# Fitting an antibody to a DUF5675 protein from Orenia

A tyrosine stands on a surface loop of the target, a DUF5675 domain-containing protein from Orenia. It offers an antibody both a ring to pack against and a hydroxyl for hydrogen bonding, with acidic residues close by. Every structure and binding outcome here comes from prediction, and none from an assay.

Target sequence: MNEIRVIRKEESEESILGEIYVDGEKVGYTLERTWKNNLPNESCIPPGEYKAFIKKKETSRWSYDVIQLEDVFKRTAIQIHVGNYPDDTQGCILVGKGKGKDAVWSSRDAFEELMSKIDSEELKVIVEYDNKKKRG

Starting antibody Fv: VH: QVQLVQSGAEVKKPGASVKVSCKASGYTFTDYYMHWVRQAPGQGLEWMGEIKPKYGRTNYNEKFKSRVTMTRDTSTSTVYMELSSLRSEDTAVYYCARKSENDAFDLWGQGTTVTVSS VL: DIQMTQSPSSLSASVGDRVTITCRASQGIGSSLAWYQQKPGKAPKLLIYSASRLETGVPSRFSGSGSGTDFTFTISSLQPEDIATYYCQQYLSLPFTFGQGTKLEIK

A model of the two together, with the target as the first chain:
Amino acid sequence: MNEIRVIRKEESEESILGEIYVDGEKVGYTLERTWKNNLPNESCIPPGEYKAFIKKKETSRWSYDVIQLEDVFKRTAIQIHVGNYPDDTQGCILVGKGKGKDAVWSSRDAFEELMSKIDSEELKVIVEYDNKKKRG
Amino acid sequence: QVQLVQSGAEVKKPGASVKVSCKASGYTFTDYYMHWVRQAPGQGLEWMGEIKPKYGRTNYNEKFKSRVTMTRDTSTSTVYMELSSLRSEDTAVYYCARKSENDAFDLWGQGTTVTVSS
Amino acid sequence: DIQMTQSPSSLSASVGDRVTITCRASQGIGSSLAWYQQKPGKAPKLLIYSASRLETGVPSRFSGSGSGTDFTFTISSLQPEDIATYYCQQYLSLPFTFGQGTKLEIK
Repeated sequence: MNEIRVIRKEESEESILGEIYVDGEKVGYTLERTWKNNLPNESCIPPGEYKAFIKKKETSRWSYDVIQLEDVFKRTAIQIHVGNYPDDTQGCILVGKGKGKDAVWSSRDAFEELMSKIDSEELKVIVEYDNKKKRG
Repeated sequence: QVQLVQSGAEVKKPGASVKVSCKASGYTFTDYYMHWVRQAPGQGLEWMGEIKPKYGRTNYNEKFKSRVTMTRDTSTSTVYMELSSLRSEDTAVYYCARKSENDAFDLWGQGTTVTVSS
Repeated sequence: DIQMTQSPSSLSASVGDRVTITCRASQGIGSSLAWYQQKPGKAPKLLIYSASRLETGVPSRFSGSGSGTDFTFTISSLQPEDIATYYCQQYLSLPFTFGQGTKLEIK
């Protein structure tokens, strides 16, 4: 089983910037929308552990395979996919090799590196906040 | 036919503004970032900024940020780049370019020559 | 800003020659690098993205390699129609930046 870990690091009014790891190895950065009470199309998803699978491009709206999370509370079609800004997602997780203010860059390269490290039919995505940044 | 078609050549005096258009056809205009890149005579390529046509979000190269404005009209599938307070060193060919899903510029307009002379 | 430095700035070669152009980034960019061909009076044309991936429709005599800071572009057998200026470009971070170009001529 491969384990993808998304660690949320910085939150602004528009986005959450984080880091993404596969089996403990850092691949790059993440960008998500802010928390809006789990509202569909508006909010990032609750933190937690999710089973995930590779959704093939043949059954998807994307021209490439994506990672889809299963059983996200009150949400559907939550995926890890390419994009640069919060407006490029409705609550999915975007990845990049670089980051900027409310942005990630070189998203396709980051996503392809992520996919290249998946070698198991069983996949888990863990979404969590960085506890080292936690204070009142 | 997938293409970007830009407006025609412009001759301007120092201190004026220029607005160059770039009309997209043959693909879904709102799905792709549009970038502007310029090339001074005999020089290399210089990135000026980008716009996402769907939402109008822009990011500008800091060098141009005070003088450049990028806009779009989704009803005509057209992006615009306006450069104000023109100087002679702004004489260049200005290109629009689409960023592909692979993050590179896979489609370019034909270029618009802007000449700034007193 | 990430500076991109190409070498050489110009070269002259014969039809059939192997041509090599290098590009160096001022800091690591992974594989977030593209190569463009620009013929006189024309817009640039994408040849290679992700450092080594050939764009659809581009002849197989063109290739790219490298990662990190050092990149190489190769034409395995120079053809007359390859006369152009070639540019590398990083797309890891804004502002996107280009090398200064390499002008290739046929002798």

Antibody residues are marked HC (heavy chain) or LC (light chain), and residues without a chain label belong to the target. Numbering runs sequentially along each chain and follows no antibody scheme.

In the starting model, the HC surrounds that tyrosine, Tyr85, and its acidic neighbors Asp87 and Asp88. The LC covers Lys97, Trp105, Ser106, Asp109 and Glu112. Each trial is compared with the baseline, the best design so far.

## 1. HC Y55D, R57K and D103I

The first trial combines HC Y55D and R57K in CDR-H2 with D103I in CDR-H3, and is computed to be unfavorable. In the baseline, HC Tyr55 packs on Asp87, while HC Arg57 forms salt bridges with Glu14 and Asp87 and rests on Tyr85. HC Asp103 packs on Ser106 and hydrogen-bonds to the backbone of Ser107 and Arg108.

The variant has no reliable placement on the target. An aspartate might be repelled by Asp87, and an isoleucine side chain cannot hydrogen-bond, but the effects cannot be separated.

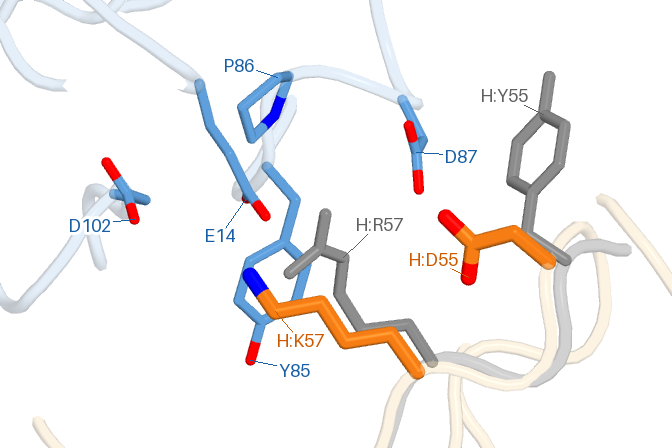
HC R57K and Y55D, laid onto the baseline pose near Glu14, Tyr85 and Asp87, with old side chains gray, new ones orange and target residues blue. These views use one predicted model apiece and draw its polar contacts as dashes; a bond that most other predictions lack is treated as absent in the text.

## 2. HC N59Y

On its own, HC N59Y in CDR-H2 is computed to be unfavorable. HC Asn59 hydrogen-bonds to Tyr85 and packs against it. A tyrosine could in principle do both, yet the model finds no trustworthy pose, so the ring may be too large for a position that suits a short amide.

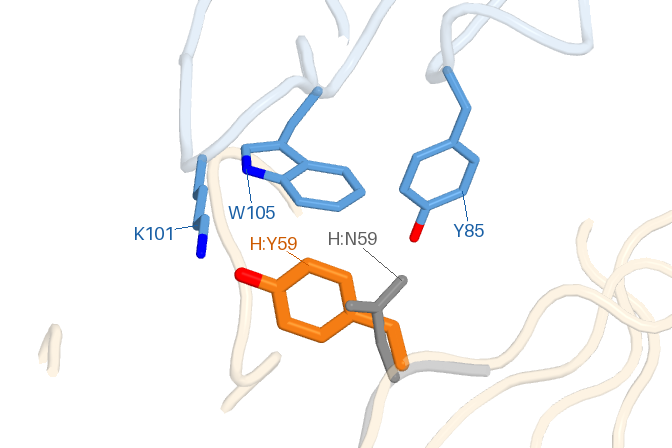
HC N59Y with Tyr85, Lys101 and Trp105.

## 3. HC E101Y and N102Y, LC S52N

HC E101Y and N102Y in CDR-H3 join LC S52N in CDR-L2, and the computed result is unfavorable. HC Glu101 hydrogen-bonds to Ser63, HC Asn102 only grazes Arg108, and LC Ser52 has no lasting contact. The variant's pose is uncertain. Adjacent aromatic rings might crowd the loop, though no single substitution can be blamed.

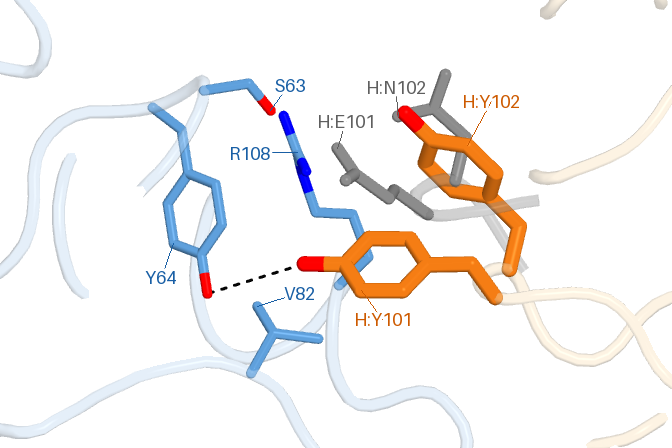
HC E101Y and N102Y with Ser63, Tyr64, Val82 and Arg108.

## 4. LC S32L and R53F

Pairing LC S32L in CDR-L1 with R53F in CDR-L2 is computed to be unfavorable. LC Ser32 hydrogen-bonds to Ser106 and Asp109, and LC Arg53 forms a salt bridge with Glu112. The variant does not dock convincingly, perhaps because hydrophobic side chains leave these acidic groups short of polar partners.

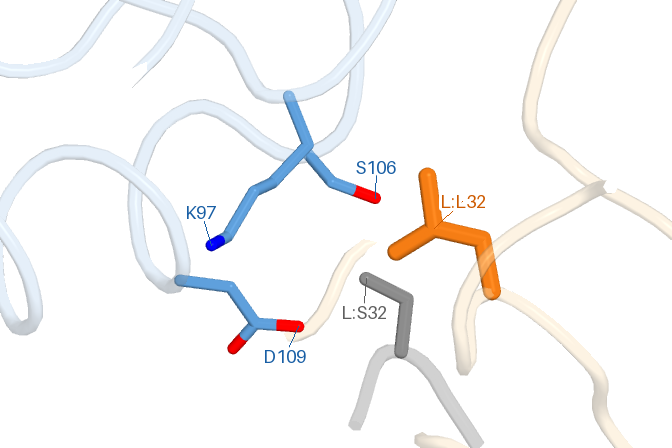
LC S32L with Lys97, Ser106 and Asp109.

## 5. LC L92I

LC L92I, in CDR-L3, is computed to be favorable and enters the baseline. Both leucine and isoleucine pack on Lys97, whose long hydrocarbon stem suits a nonpolar neighbor. The contacts do not explain the gain. Branching closer to the backbone may improve the fit or steady the loop.

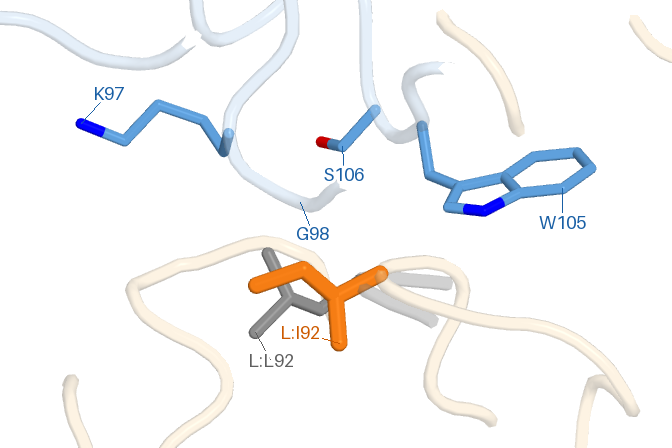
LC L92I with Lys97, Gly98, Trp105 and Ser106.

## 6. HC N102D

For HC N102D in CDR-H3, the computed effect is unfavorable. HC Asn102 just brushes Arg108, which might seem to invite a negative charge. The aspartate instead lies near Glu112, and repulsion between the carboxylates probably accounts for the loss. A new charge has to suit all its neighbors.

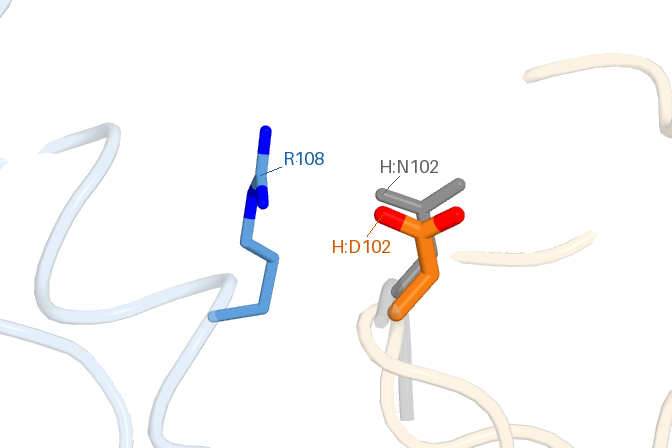
HC N102D beside Arg108.

## 7. LC G30D and S93G

Together, LC G30D in CDR-L1 and S93G in CDR-L3 are computed to be strongly favorable, and both are carried forward. LC Gly30 has no steady contact, whereas LC Asp30 packs on Lys97 and forms a salt bridge with it. LC position 93 only skims Trp105, as either serine or glycine.

The new bridge is the likeliest source of the gain, although neither substitution is tested alone. The improvement comes even though LC Asp30 lies near the like-charged Glu113 and HC Asn59 stops packing on Tyr85.

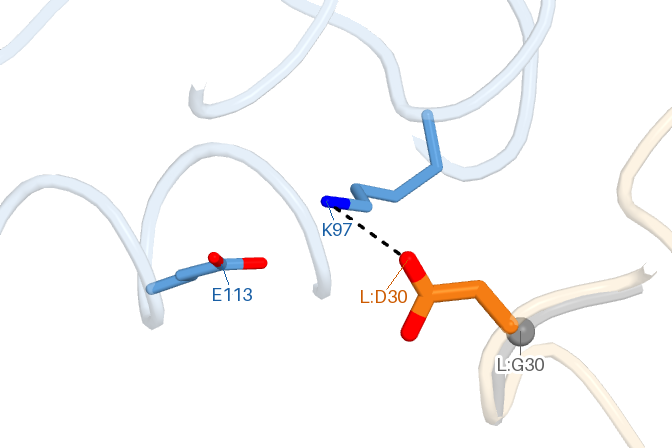
LC G30D with Lys97 and Glu113.

## 8. HC Y33W, LC L94F

This trial makes HC Y33W in CDR-H1 and LC L94F in CDR-L3, a pair computed to be strongly unfavorable. HC Tyr33 packs on Tyr85 and Asp88 and hydrogen-bonds to Asp88, while LC Leu94 lies against Trp105. No dependable pose emerges. Both replacements are bulkier and tryptophan lacks the hydroxyl, so crowding or a lost hydrogen bond could be responsible.

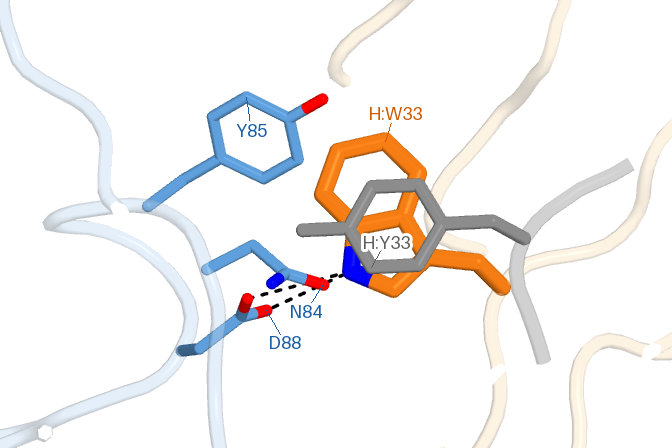
HC Y33W with Asn84, Tyr85 and Asp88.

## 9. LC D30Y, Y91Q and L94P

With LC D30Y in CDR-L1 and Y91Q and L94P in CDR-L3, the design is computed to be strongly unfavorable. The substitutions remove the charge that pairs with Lys97, the leucine against Trp105, and LC Tyr91, which packs on Ser106 and hydrogen-bonds to Asp109. Proline may also reshape the loop. The model cannot place the variant with confidence, and the cause remains unresolved.

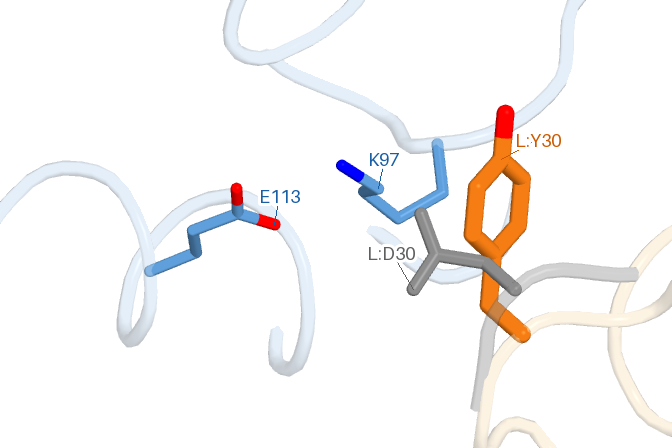
LC D30Y with Lys97 and Glu113.

## 10. HC R57M and K99Q

HC R57M in CDR-H2 and K99Q in CDR-H3 give a strongly unfavorable computed outcome. Methionine cannot reproduce the salt bridges of HC Arg57 with Glu14 and Asp87. Glutamine could still hydrogen-bond to Asn84, as HC Lys99 does, but there is no reliable pose to check. Removing positive charge beside an acidic patch is a plausible cause.

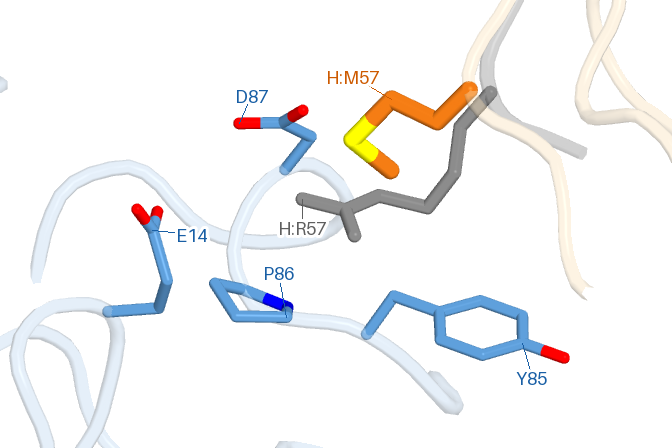
HC R57M with Glu14, Tyr85, Pro86 and Asp87.

## 11. HC K99R

Taken alone, HC K99R in CDR-H3 is computed to be about neutral, and the baseline stays as it is. Arginine keeps both the positive charge and the hydrogen bond to Asn84, although HC Glu50 no longer packs on Tyr85. Either long basic side chain appears to serve here.

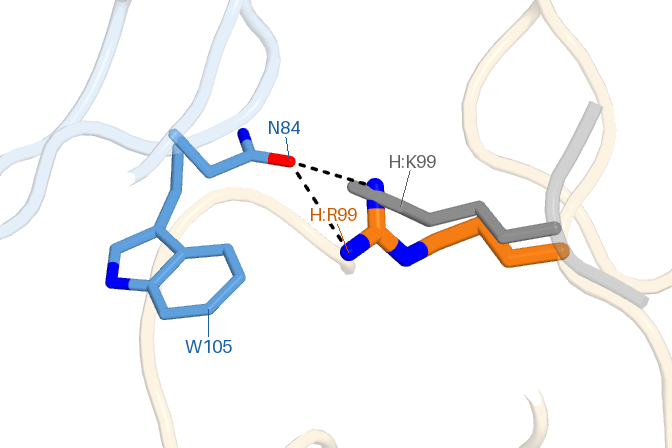
HC K99R with Asn84 and Trp105.

## 12. HC Y33I and E101K

Combining HC Y33I in CDR-H1 with E101K in CDR-H3 is computed to be strongly unfavorable. HC Ile33 packs on Asn84 and Tyr85 but gives up the tyrosine's packing and hydrogen bond with Asp88. HC Lys101 loses the hydrogen bond to Ser63 and only grazes Val82 and Arg108.

CDR-H2 is affected too. HC Lys52 gains packing on Tyr85 while HC Glu50 loses it, and Asp87 loses both its salt bridge with HC Arg57 and a backbone hydrogen bond with HC Tyr55. The new packing seems a poor trade for these polar links.

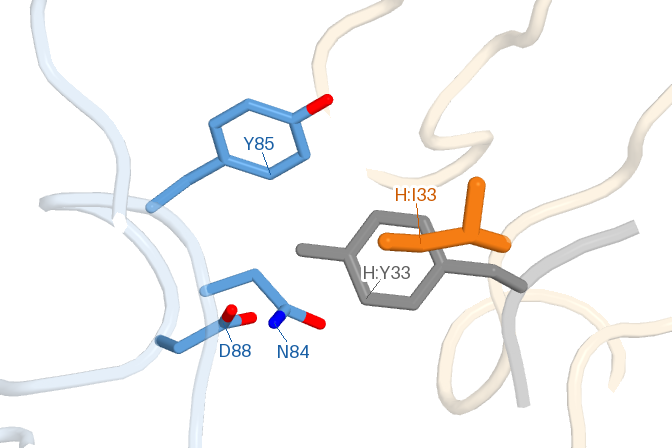
HC Y33I with Asn84, Tyr85 and Asp88.

## 13. HC Y33W and D103I

Here HC Y33W in CDR-H1 is paired with D103I in CDR-H3, and the computed effect is strongly unfavorable. The pair removes the hydroxyl that bonds to Asp88 and the carboxylate that holds the backbone of Ser107 and Arg108, and the pose becomes uncertain. Each substitution has appeared in another unfavorable combination, which casts suspicion on both without isolating either.

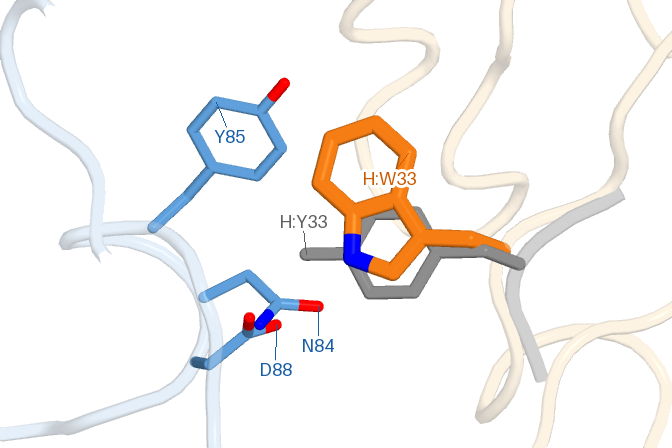
HC Y33W, laid onto the baseline pose, with Asn84, Tyr85 and Asp88.

## 14. HC K99R, LC D30N

HC K99R in CDR-H3 with LC D30N in CDR-L1 is computed to be strongly unfavorable. No convincing pose is found. Since HC K99R alone is about neutral, suspicion falls on LC D30N. Asparagine resembles aspartate in shape but cannot form a salt bridge with Lys97, which suggests that the charge is what matters.

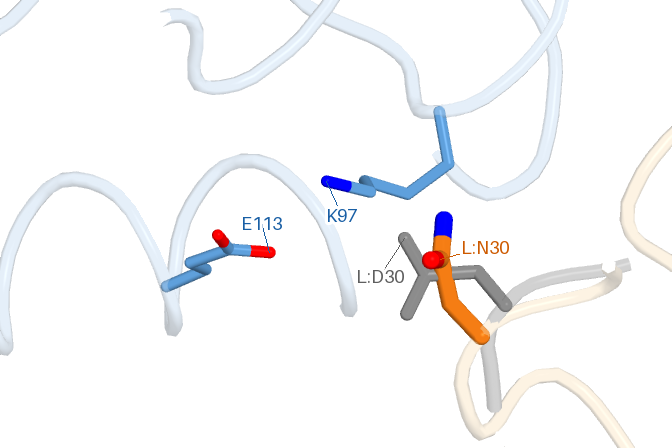
LC D30N with Lys97 and Glu113.

## 15. HC R57H

The single substitution HC R57H, in CDR-H2, is computed to be unfavorable. Where arginine reaches Glu14, Asp87 and Tyr85, histidine holds no steady contact, and HC Tyr55 also loses its hydrogen bond to the Asp87 backbone. Shorter and mostly uncharged, histidine probably lacks the reach and charge this patch calls for.

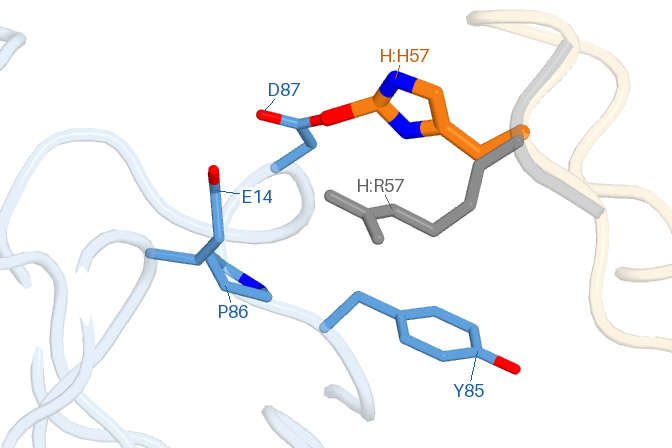
HC R57H with Glu14, Tyr85, Pro86 and Asp87.

## 16. HC D103E, LC S32T

HC D103E in CDR-H3 and LC S32T in CDR-L1 each add a carbon, and together are computed to be strongly unfavorable. HC Glu103 hydrogen-bonds to Asn84 and to the backbone of Ser106 and Ser107, packing on both serines, but loses the Arg108 backbone. LC Thr32 packs on Lys97 and Ser106 in place of hydrogen bonds to Ser106 and Asp109.

HC Tyr55 also loses its bond to the Asp87 backbone, while LC Asp30 no longer lies close to Glu113. Despite the added contacts, the longer or branched side chains may upset a precise hydrogen-bond geometry.

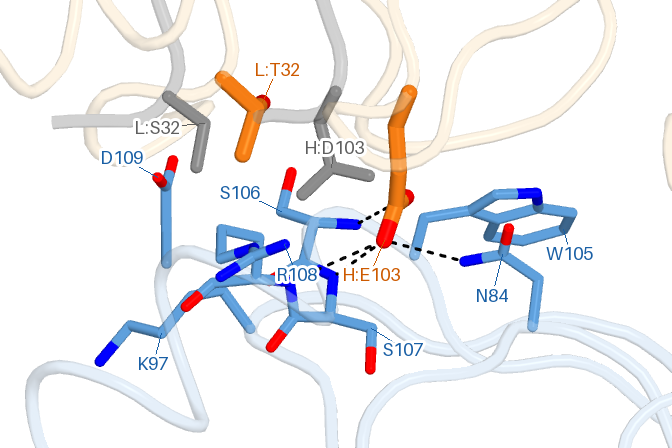
HC D103E and LC S32T with Asn84, Lys97, Ser106, Ser107, Arg108 and Asp109.

## 17. HC Y55N and K99R, LC L33V

HC Y55N in CDR-H2, HC K99R in CDR-H3 and LC L33V in CDR-L1 are computed to be favorable as a set, and all enter the baseline. HC Asn55 hydrogen-bonds to Asp87, replacing the tyrosine's packing and backbone bond. HC Arg99 keeps the bond to Asn84, and LC position 33 has no steady target contact before or after.

HC Lys52 gains a salt bridge and a backbone hydrogen bond with Asp87, and HC Arg57 now packs on that residue. In exchange, HC Arg57 lets go of Glu14, and LC Ser32 of Asp109. The small, neutral amide may let the basic residues gather around Asp87, though a contribution from the other substitutions cannot be excluded.

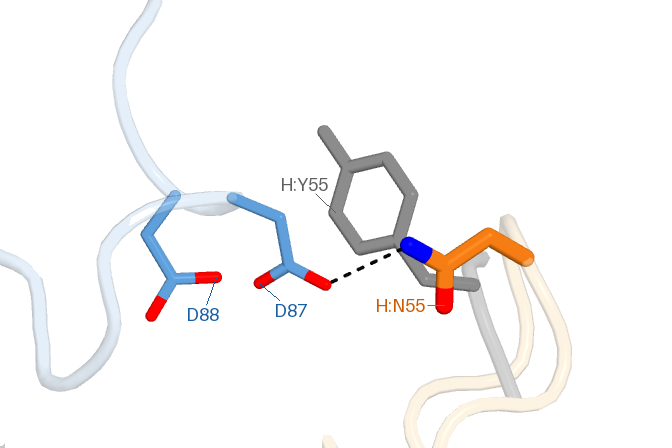
HC Y55N with Asp87 and Asp88.

## The resulting design

The design from trial 17 is the best overall. It carries HC Y55N and K99R with LC G30D, L33V, L92I and S93G. Its modelled interface is confident, and its predicted binding is far more favorable than that of the starting antibody.

Final Fv: VH: QVQLVQSGAEVKKPGASVKVSCKASGYTFTDYYMHWVRQAPGQGLEWMGEIKPKNGRTNYNEKFKSRVTMTRDTSTSTVYMELSSLRSEDTAVYYCARRSENDAFDLWGQGTTVTVSS VL: DIQMTQSPSSLSASVGDRVTITCRASQGIDSSVAWYQQKPGKAPKLLIYSASRLETGVPSRFSGSGSGTDFTFTISSLQPEDIATYYCQQYIGLPFTFGQGTKLEIK

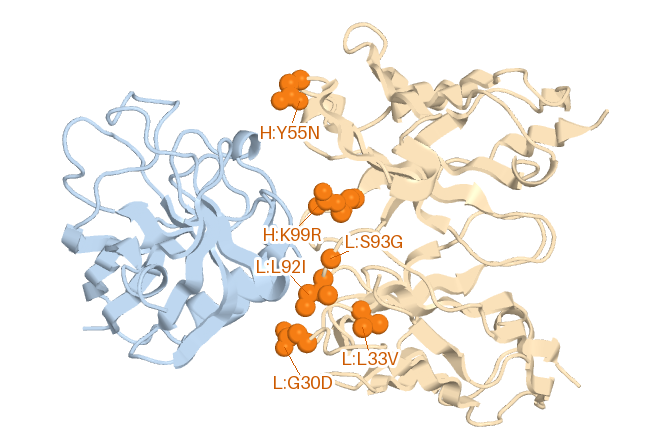
The whole final complex, with the target pale blue, the antibody pale orange and side chains that differ from the start as orange spheres.

## What this target wants

Around Tyr85, Asp87 and Asp88, the predictions favor positive charge and well-placed hydrogen bonds. HC Lys52 and Arg57 supply the salt bridges, HC Tyr33 both packs and bonds, HC Asn55 meets Asp87, and HC Glu50 and Asn59 bond to Tyr85.

In CDR-H3, they favor lysine or arginine at HC 99 for Asn84, glutamate at HC 101 for Ser63 and Arg108, and a short aspartate at HC 103 for the backbone of Ser107 and Arg108.

On the LC side, they favor an aspartate at position 30 and an isoleucine at 92, both against Lys97. LC Leu94 and Phe96 give Trp105 nonpolar partners, while LC Ser32, Ser50, Tyr91 and Arg53 provide polar ones for Ser106, Asp109 and Glu112.

The clearest things to avoid, each computed to be unfavorable alone, are tyrosine at HC 59, histidine at HC 57 and aspartate at HC 102. Evidence from combined substitutions also argues against removing the charge at LC 30, replacing HC Tyr33, and exchanging polar contacts for hydrophobic bulk.